Engineer: The target is a helix-turn-helix domain-containing protein from the Terrabacteria group, possibly a single domain of it: MAEIAAFLASWQVDTQHVRERMYRAPTPRERERWHALWLLAQGWSANKVAELLERDAHTIGGWLAAFERDGPAGLTFEQTGGPPPPLGPRPRRD

The starting binder is an antibody Fv: VH: QVQLQQSGAELMKPGASVKISCKSTGYTITDNEMEWIKQRPGHGLEWIGEIFPKKGTANYNEKFKGKATFTADTSSNTAYMQLSSLTFEDSAVYYCARMVQEEGSFGLDYWGQGTSVTVSS VL: DIVMTQSPSSLSASLGGRVTITCKASQDINILLGWYQHRPGKGPRLLIHYAKLLQPGIPSRFSGGGSGRDYSFNISNLEPEDIATYYCLQFLYPVTFGGGTKLEIK

A model of the two together, with the target as the first chain:
């Protein structure tokens, strides 16, 4: 849905940050995921993003869902066998 | 209509500094990044870097760190590039260009007319 | 830095003809590439973005394609206004240009 800006803000990420991650990403696969997120943030439909990137729309939806769930870490891992995502900040006790 | 108007040609001596202006009309410079490009005869085009006027930050090509400095004056809607410690290799035409990133358009959609800098003793 | 190898460096073709220009990147650039027309004494003009998408107002006789490292650009039905130098440009940091292709029309 077109609530991408709210999801970015909830992870303290703006569109410039997404673009910089895209231009500086270390692998083509990570760049592609950031590119897809950036295009969605610009208002492209998932179908148009899929057409441009030559992926199916289900794949695009999966990358968006991974970002919604895990933030930036959701886009930097491509398979379950890779390194675990970074742990979040430990809650303060007391 | 968007237009980028650059300052005029400069004849400079080695070791001097020059400041090139790029005045924007038809849009507000804080809405887009501004790119700077060098064209030497026979050497094609080189990206110098970009400024993000909204945040006041810049990305420089490593080759031009210490040579080029970008600033922007939002009140006059004008971006600037200063070149320091000029050498004969700085003789070139310099362009500013607007970066656009929107549905239906991506890239350097409007360019200034170019500013010729000639360094000679 | 990503090297963009543009071929050919110059071309001569007839009015109404067709030309093809290529750019090969030294690594995968994920279609983050555009094609620009540069006439002497003027600023360059953006023709094609994302390797294959036509800018608004640009005639459909210009086209582009490719992915990964290999990109192509075509002009069909050549007109006298097409006399220019053409460049590819990739947007990963640092941004780099192809060496240019000077087009002449006889």
């Amino acid at each position: 849905m077109a609530e991408i800006a709210a999801f970015l803000a909830s992870w303290q990420v703006d569109t410039q940050h997404v673009r910089e991650r895209m231009y500086r990403a270390p692998t083509p696969r990570e760049r592609e995921r950031w590119h897809a997120l950036w295009l969605l943030a610009q208002g492209w439909s998932a179908n148009k993003v899929a057409e441009l990137l030559e992926r199916d729309a289900h794949t695009i939806g999966g990358w968006l869902a991974a970002f919604e769930r895990d933030g930036p870490a959701g886009l930097t891992f491509e398979q379950t066998g890779g390194p675990p995502p970074p742990l979040g900040p430990r809650p303060r006790r007391d | 209509q968007v237009q980028l108007q650059q300052s005029g040609a400069e004849l400079m001596k080695p070791g001097a500094s020059v400041k090139i202006s790029c005045k924007s009309t038809g849009y507000t410079i804080t809405d887009n990044e501004m790119e700077w490009i060098k064209q030497r005869p026979g050497h094609g085009l080189e990206w110098i870097g970009e400024i993000f006027p909204k945040k006041g930050t810049a990305n420089y090509n490593e080759k031009f760190k210490g040579k080029a400095t970008f600033t922007a004056d939002t009140s006059s809607n004008t971006a600037y590039m200063q070149l320091s410690s000029l050498t004969f290799e700085d003789s070139a035409v310099y362009y500013c260009a607007r970066m656009v990133q929107e549905e239906g358009s991506f890239g350097l959609d409007y360019w200034g007319q170019g500013t010729s800098v000639t360094v000679s003793s | 830095d990503i090297v963009m190898t543009q071929s050919p460096s110059s071309l001569s073709a007839s009015l109404g003809g067709r030309v093809t220009i290529t750019c090969k990147a030294s690594q995968d650039i994920n279609i983050l590439l555009g094609w620009y027309q540069h006439r002497p004494g003027k600023g360059p003009r953006l023709l094609i973005h994302y390797a294959k998408l036509l800018q608004p107002g640009i005639p459909s006789r210009f086209s582009g394609g490719g992915s990964g490292r290999d990109y192509s650009f075509n002009i069909s039905n050549l007109e006298p206004e097409d006399i220019a130098t053409y460049y590819c440009l990739q947007f990963l940091y640092p941004v780099t240009f192809g060496g240019g292709t000077k087009l002449e029309i006889k």

Where do they meet?

Analyst: On a mostly helical surface. VH faces target Gln16, Arg19 and Trp38, VL covers Pro28, Arg31, His35 and Leu52, and both reach Tyr23. Binder residues carry VH or VL, numbered sequentially along each chain; unprefixed residues are the target's. The structures are modeled, and all effects on binding are estimates untested by experiment.

Engineer: What happens with VH Gln101→Tyr and VL Tyr50→Leu?

Analyst: VH Gln101, in CDR-H3, hydrogen-bonds to Arg19 and rests against it and Trp38. VL Tyr50, in CDR-L2, covers His35, Leu39 and Leu52. The pair is predicted to be severely damaging. No reliable pose emerges, so the lost amide and lost ring are both only suspects.

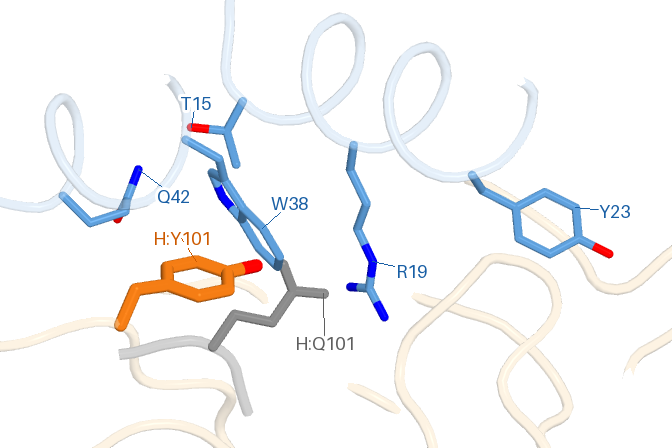
VH Gln101→Tyr near Arg19, Tyr23 and Trp38, with the old side chain gray, the new one orange and target residues blue. Only one of the repeated predictions is pictured each time, with dashes for its possible hydrogen bonds; the discussion ignores those that don't recur across predictions.

Engineer: And VH Phe52→Leu with VL Asn30→Val?

Analyst: VH Phe52, in CDR-H2, leans on Gln16. VL Asn30, in CDR-L1, hydrogen-bonds to Arg31 and the Pro28 backbone. This mutant is predicted to be damaging. Its placement is uncertain, but valine's side chain cannot form hydrogen bonds, which may contribute.

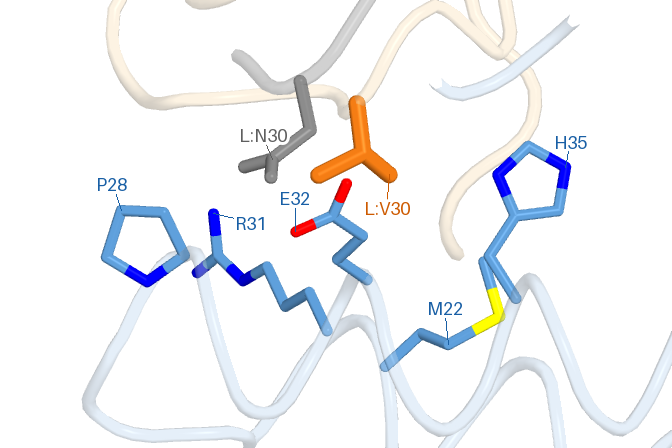
VL Asn30→Val beside Pro28, Arg31 and Glu32.

Engineer: What about VH Phe52→Ile with VL Asp28→Tyr, VL Leu32→Tyr and VL Phe91→Pro?

Analyst: Besides the Gln16 contact, this involves VL Asp28 at Pro28 and Arg31, VL Leu32 at Met22 and Tyr23, and VL Phe91 at Tyr23. The predicted effect is highly damaging. Without a dependable pose the cause stays open, though proline could distort CDR-L3.

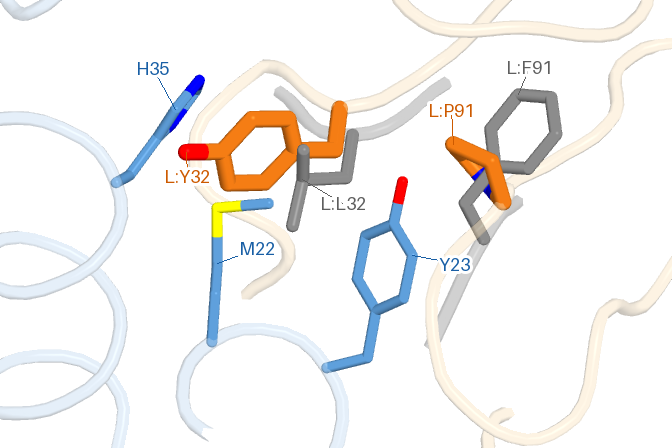
VL Leu32→Tyr and VL Phe91→Pro overlaid on the earlier pose, near Met22, Tyr23 and His35.

Engineer: How does VH Phe106→Leu fare?

Analyst: That CDR-H3 ring lies against Tyr23 and Trp38. Replacing it is predicted to be strongly advantageous, making this the best design so far. Leucine keeps only Tyr23. Backbone hydrogen bonds appear from VH Val100 to Arg19 and VH Glu103 to Trp44, while VH Gln101 and VH Glu103 lose packing. In these surroundings, leucine may let the loop settle differently.

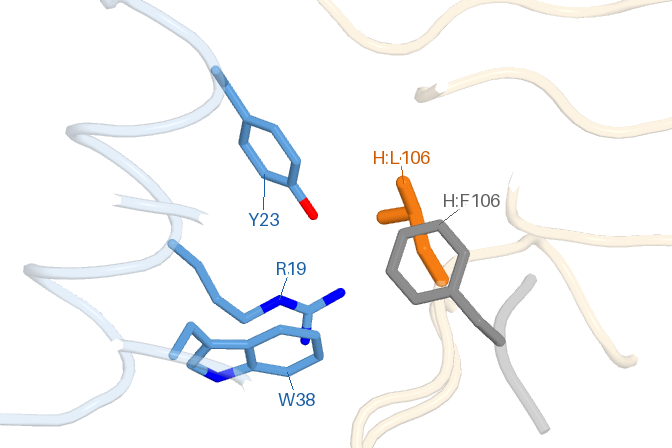
VH Phe106→Leu among Arg19, Tyr23 and Trp38.

Engineer: Building on that, what do VL Gln27→Asp, VL Ile31→Trp, VL Phe91→Met and VL Leu92→Trp do?

Analyst: VL Gln27 grazes Arg31, VL Ile31 meets His35 and Leu52, and VL Phe91 and VL Leu92 share Tyr23, the latter also reaching Arg31. The set is predicted to be very damaging. The aspartate has no stable partner, VL Trp31 shifts to target Leu53 and Glu54, and VL Trp92 meets Met22 and Arg31. Methionine only brushes Tyr23 and VH Leu106 leaves it, so poorer packing there is a plausible cause.

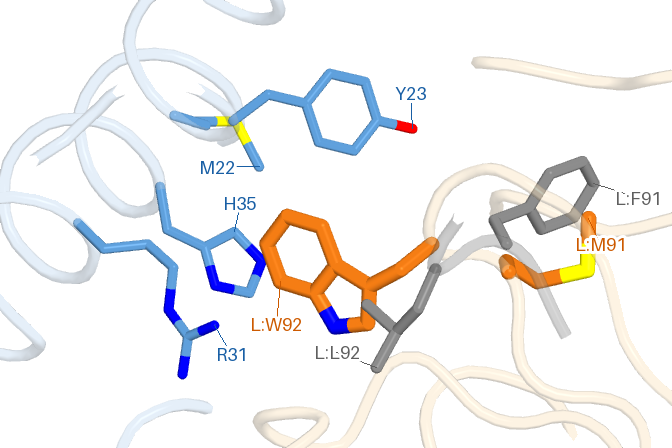
VL Leu92→Trp and VL Phe91→Met near Met22, Tyr23 and Arg31.

Engineer: And VH Gly104→Ser with VL Leu32→Trp?

Analyst: VH Gly104 skims Trp38, Leu39, Gln42 and Trp44, while VL Leu32 now sits among Met22, Arg31 and His35. Together they are predicted to be severely damaging. Serine skims only Trp44. Tryptophan contacts Met22 and Tyr23 and hydrogen-bonds to His35, but VH Leu106 loses Tyr23 and VH Val100 its bond to Arg19. The added bulk may displace its neighbors.

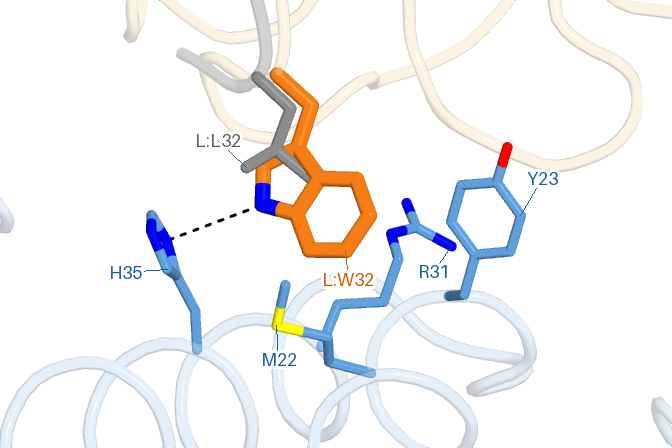
VL Leu32→Trp among Met22, Tyr23, Arg31 and His35.

Engineer: What of VH Glu33→Arg with VL Leu32→Glu, VL Tyr50→Leu and VL Leu92→Gln?

Analyst: VH Glu33, in CDR-H1, lightly contacts Gln16 and Arg19. The VL residues cover Met22, Tyr23, Arg31, Leu39 and Leu52, with VL Tyr50 hydrogen-bonding to His35. This is predicted to be highly damaging and yields no trustworthy pose. Repulsion from Arg19 and lost hydrophobic packing are possible reasons.

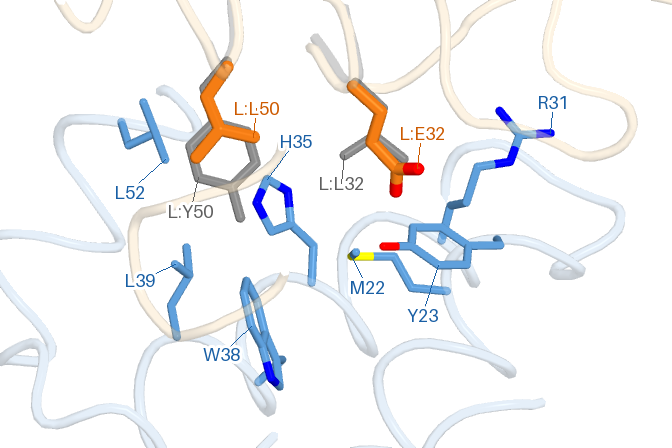
VL Leu32→Glu and VL Tyr50→Leu overlaid on the earlier pose, near Met22, His35 and Leu52.

Engineer: How about VH Gln101→Glu and VL Tyr93→Phe?

Analyst: VH Gln101 hydrogen-bonds to Arg19. VL Tyr93, in CDR-L3, lies against Tyr23 and Arg24, its backbone bonded to that of Tyr23. The pair is predicted to be advantageous and joins the best design so far. Glutamate forms a salt bridge with Arg19, and phenylalanine keeps Arg24 and the backbone bond. The charge pairing may outweigh reduced Tyr23 packing and the lost VH Val100 bond, though neither substitution is isolated.

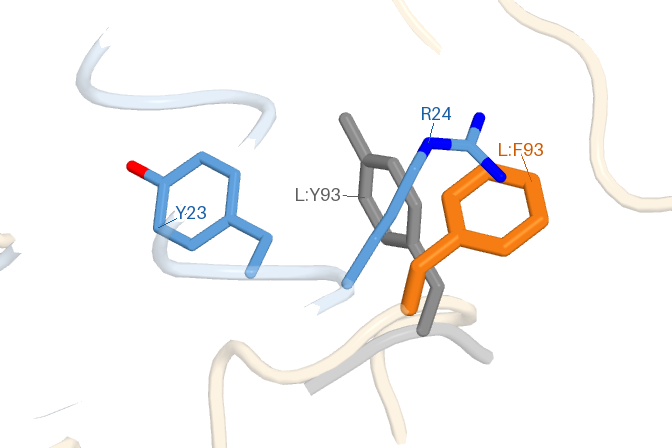
VL Tyr93→Phe beside Tyr23 and Arg24.

Engineer: From there, what about VL Leu32→Phe and VL Leu92→Ile?

Analyst: Both leucines touch Arg31, and VL Leu32 also meets Met22 and His35. The mutant is predicted to be very damaging. The new side chains keep the same partners, so the contacts don't explain it.

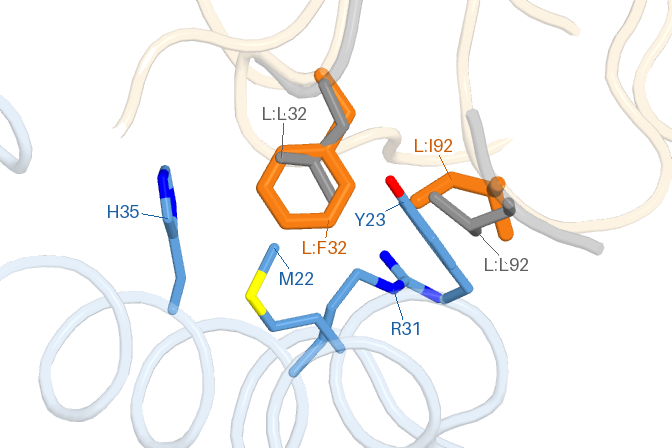
VL Leu32→Phe and VL Leu92→Ile near Met22, Arg31 and His35.

Engineer: And VH Lys55→Asn, VH Val100→Asp, VL Ile31→Phe and VL Tyr50→Arg?

Analyst: VH Lys55 forms a salt bridge with Asp14 and a hydrogen bond to Gln16, VH Val100 grazes Arg19, and both VL residues cover His35 and Leu52. A severely damaging effect is predicted. The pose is unresolved, but removing a charge pair and putting arginine against leucines could both cost.

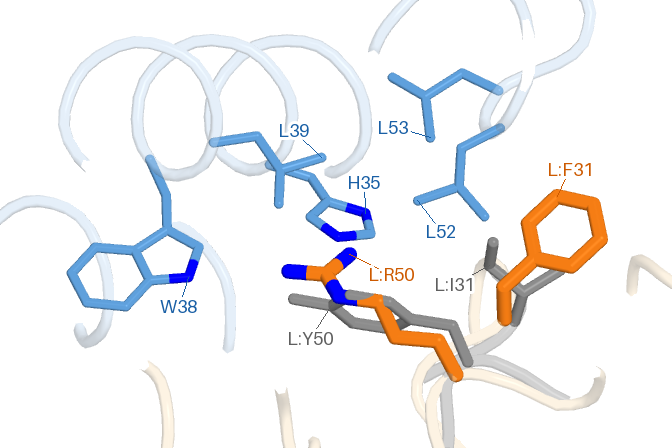
VL Tyr50→Arg and VL Ile31→Phe overlaid on the earlier pose, near His35, Leu39 and Leu52.

Engineer: What follows from VH Phe52→Lys, VH Lys55→Tyr, VL Asp28→Lys and VL Asn30→Met?

Analyst: The VH pair engages Asp14 and Gln16, and the VL pair Pro28 and Arg31. These substitutions are predicted to be highly damaging. No convincing arrangement appears; lost polar side-chain bonds and a lysine near Arg31 might be responsible.

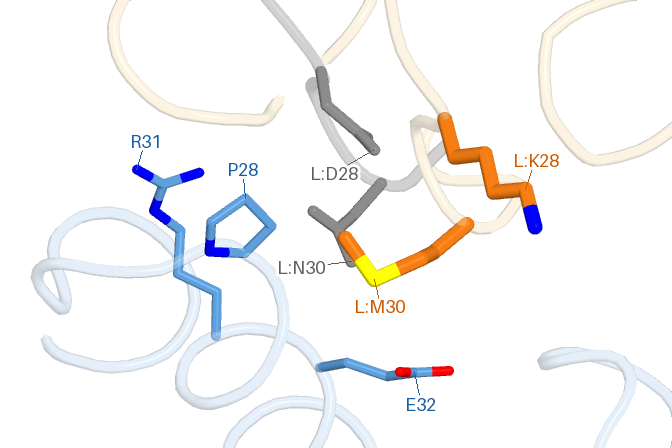
VL Asn30→Met and VL Asp28→Lys beside Pro28, Arg31 and Glu32.

Engineer: How do VH Glu50→Asp, VH Phe52→Arg, VH Glu103→Asp and VL Leu32→Phe compare?

Analyst: VH Glu50 sits near the like-charged Glu20, VH Phe52 meets Gln16, VH Glu103 has a backbone bond to Trp44, and VL Leu32 touches Met22, Arg31 and His35. The combination is predicted to be damaging. VH Asp50 has no lasting contact, while the others keep their partners. Losses nearby may matter: VH Asn59 releases Glu20 and VL Phe91 leaves Tyr23, although VL Leu92 regains it.

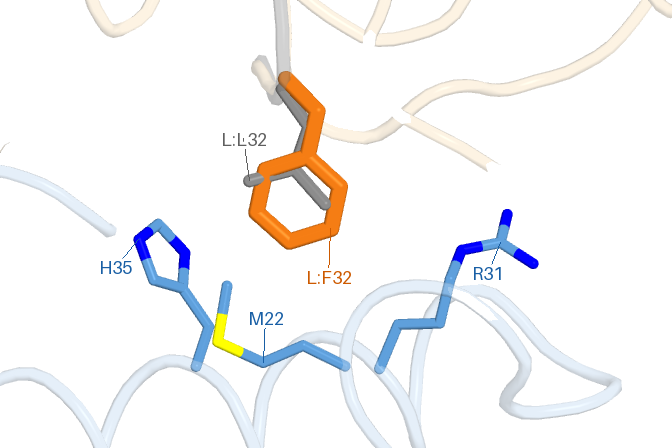
VL Leu32→Phe among Met22, Arg31 and His35.

Engineer: What about VH Lys55→Tyr, VH Gly104→Tyr, VH Leu106→Phe and VL Asn30→Leu?

Analyst: VH Lys55 bonds to Asp14 and Gln16, VH Gly104 skims the Trp38 region, VH Leu106 meets Tyr23, and VL Asn30 bonds to Pro28 and Arg31. The result is predicted to be severely damaging. The tyrosines merely brush Gln16 and Lys48 respectively, phenylalanine regains Trp38, and leucine lies against Pro28, Arg31 and Glu32. The lost polar bonds may outweigh even a new salt bridge between VH Glu50 and Arg19.

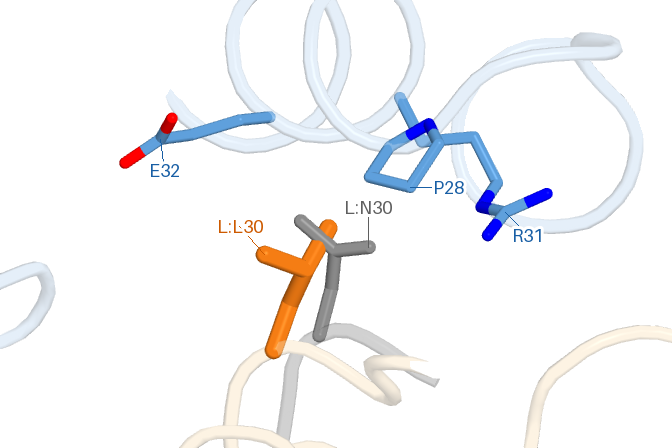
VL Asn30→Leu beside Pro28, Arg31 and Glu32.

Engineer: And VH Leu106→Ile with VL Leu32→Phe?

Analyst: The VH leucine rests on Tyr23, the VL leucine on Met22, Arg31 and His35. This pairing is predicted to be very damaging. Phenylalanine keeps those partners, but isoleucine only grazes Met22 and Tyr23, and VL Phe91 loses Tyr23. Packing around that tyrosine seems to loosen.

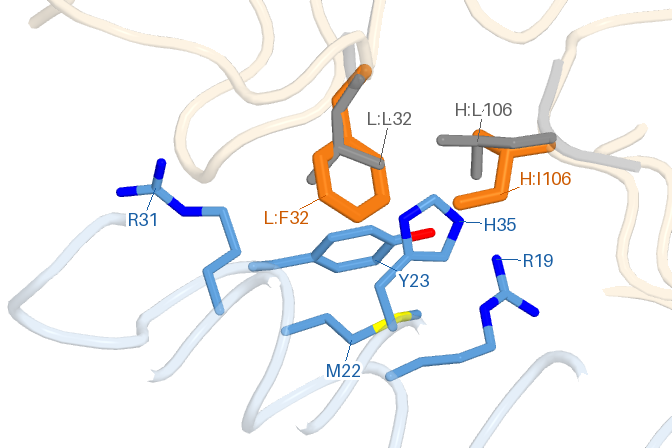
VL Leu32→Phe and VH Leu106→Ile near Met22, Tyr23 and Arg31.

Engineer: What do VL Asn30→Trp and VL Lys52→Asp do?

Analyst: VL Asn30 hydrogen-bonds to Pro28 and Arg31, while VL Lys52 just reaches target Leu52 and Glu54. They are predicted to be highly damaging, with no settled pose. Tryptophan may fit poorly where a small amide was bonding.

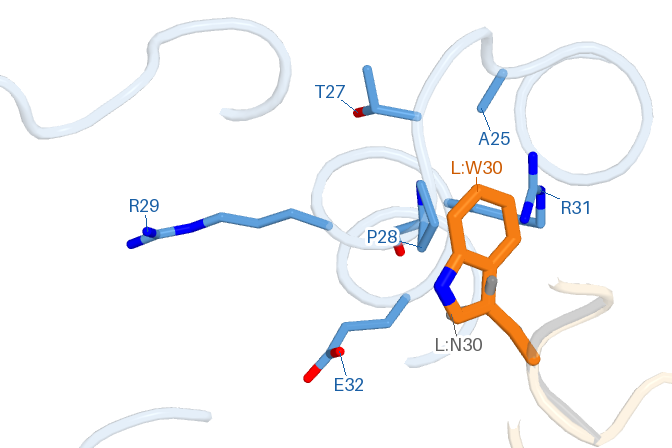
VL Asn30→Trp overlaid on the earlier pose, near Pro28, Arg31 and Glu32.

Engineer: How about VH Lys55→Phe, VH Glu101→Trp, VH Leu106→Ile and VL Phe93→Pro?

Analyst: VH Lys55 pairs with Asp14 and VH Glu101 with Arg19. VH Leu106 and VL Phe93 engage Tyr23, the latter also Arg24. The predicted effect is damaging. VH Phe55 finds no steady partner, tryptophan covers Gln16, Arg19 and Trp38, isoleucine meets Tyr23 and Trp38, and proline touches Tyr23. That packing and a new pairing of VL Lys52 with Glu54 apparently cannot replace the original salt bridges.

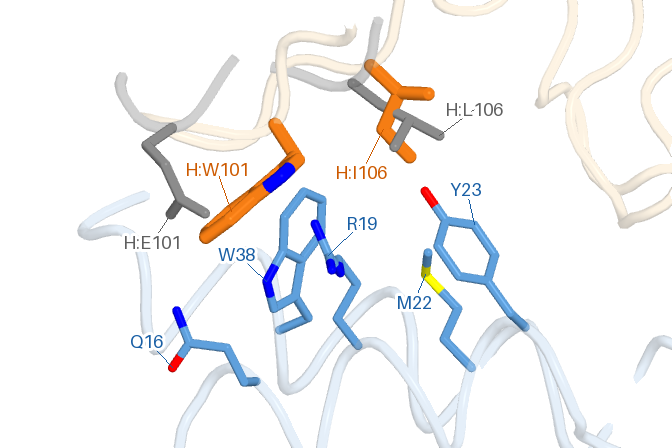
VH Glu101→Trp and VH Leu106→Ile near Arg19, Tyr23 and Trp38.

Engineer: And VH Leu106→Phe with VL Leu53→Tyr, VL Leu92→Ile and VL Val95→Trp?

Analyst: The leucines touch target Tyr23, Leu52 and Arg31 respectively, while VL Val95 has no regular contact. This mutant is predicted to be advantageous and becomes the best design so far. Those partners remain, phenylalanine adds Trp38, and tryptophan reaches Tyr23. VH Glu50 gains a salt bridge to Arg19 and VH Asn59 a hydrogen bond to Arg24, though some His35 packing and the backbone bond to Trp44 disappear. Fuller enclosure of Tyr23 may help, but no single substitution can take the credit.

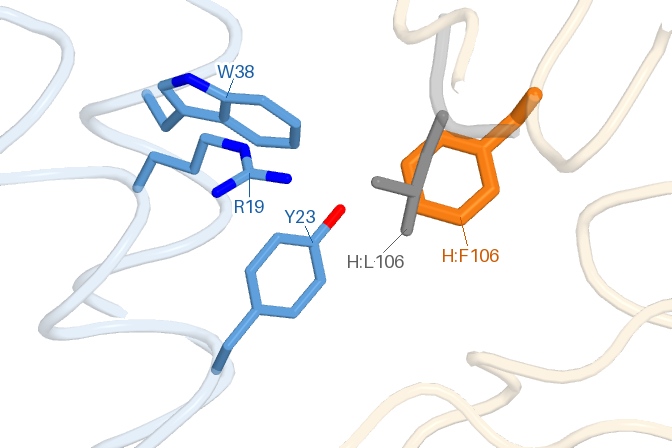
VH Leu106→Phe among Arg19, Tyr23 and Trp38.

Engineer: Which design is best overall?

Analyst: That one. It carries VH Gln101→Glu, VL Leu53→Tyr, VL Leu92→Ile, VL Tyr93→Phe and VL Val95→Trp, with VH Phe106 restored. The set is predicted to be strongly advantageous over the start, with a confidently modeled interface. Its sequence is: VH: QVQLQQSGAELMKPGASVKISCKSTGYTITDNEMEWIKQRPGHGLEWIGEIFPKKGTANYNEKFKGKATFTADTSSNTAYMQLSSLTFEDSAVYYCARMVEEEGSFGLDYWGQGTSVTVSS VL: DIVMTQSPSSLSASLGGRVTITCKASQDINILLGWYQHRPGKGPRLLIHYAKYLQPGIPSRFSGGGSGRDYSFNISNLEPEDIATYYCLQFIFPWTFGGGTKLEIK

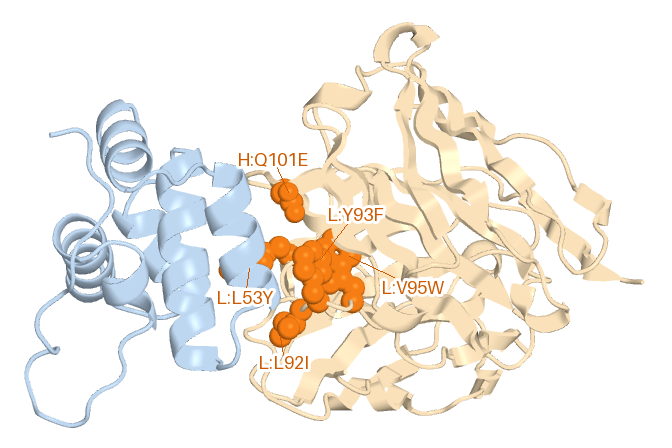
The final complex, with the target pale blue, the binder pale orange and side chains differing from the start as orange spheres.

Engineer: So what does this target want from a binder?

Analyst: The predictions favor acidic side chains around Arg19, supplied by VH Glu33, VH Glu50 and VH Glu101, next to an aromatic enclosure for Tyr23 made of VH Phe106, VL Phe91, VL Phe93 and VL Trp95. VH position 106 seems to depend on its surroundings: leucine is strongly favored as a lone substitution, yet the best design has phenylalanine.

Farther out, they favor charge pairs from VH Lys55 to Asp14 and VH Glu103 to Lys48, and small hydrogen-bonding amides at VH Asn59 and VL Asn30. Rings suit VH Phe52 against Gln16 and VL Tyr50 against His35 and Leu52, while aliphatic VL Leu32 and VL Ile92 lie along Arg31.

They disfavor larger or charged replacements for VL Leu32, aromatics at VH position 101, proline in place of the CDR-L3 phenylalanines, and giving up VH Phe52, VH Lys55, VL Asn30 or VL Tyr50. Each of those warnings comes from combined substitutions, so individual blame remains an inference.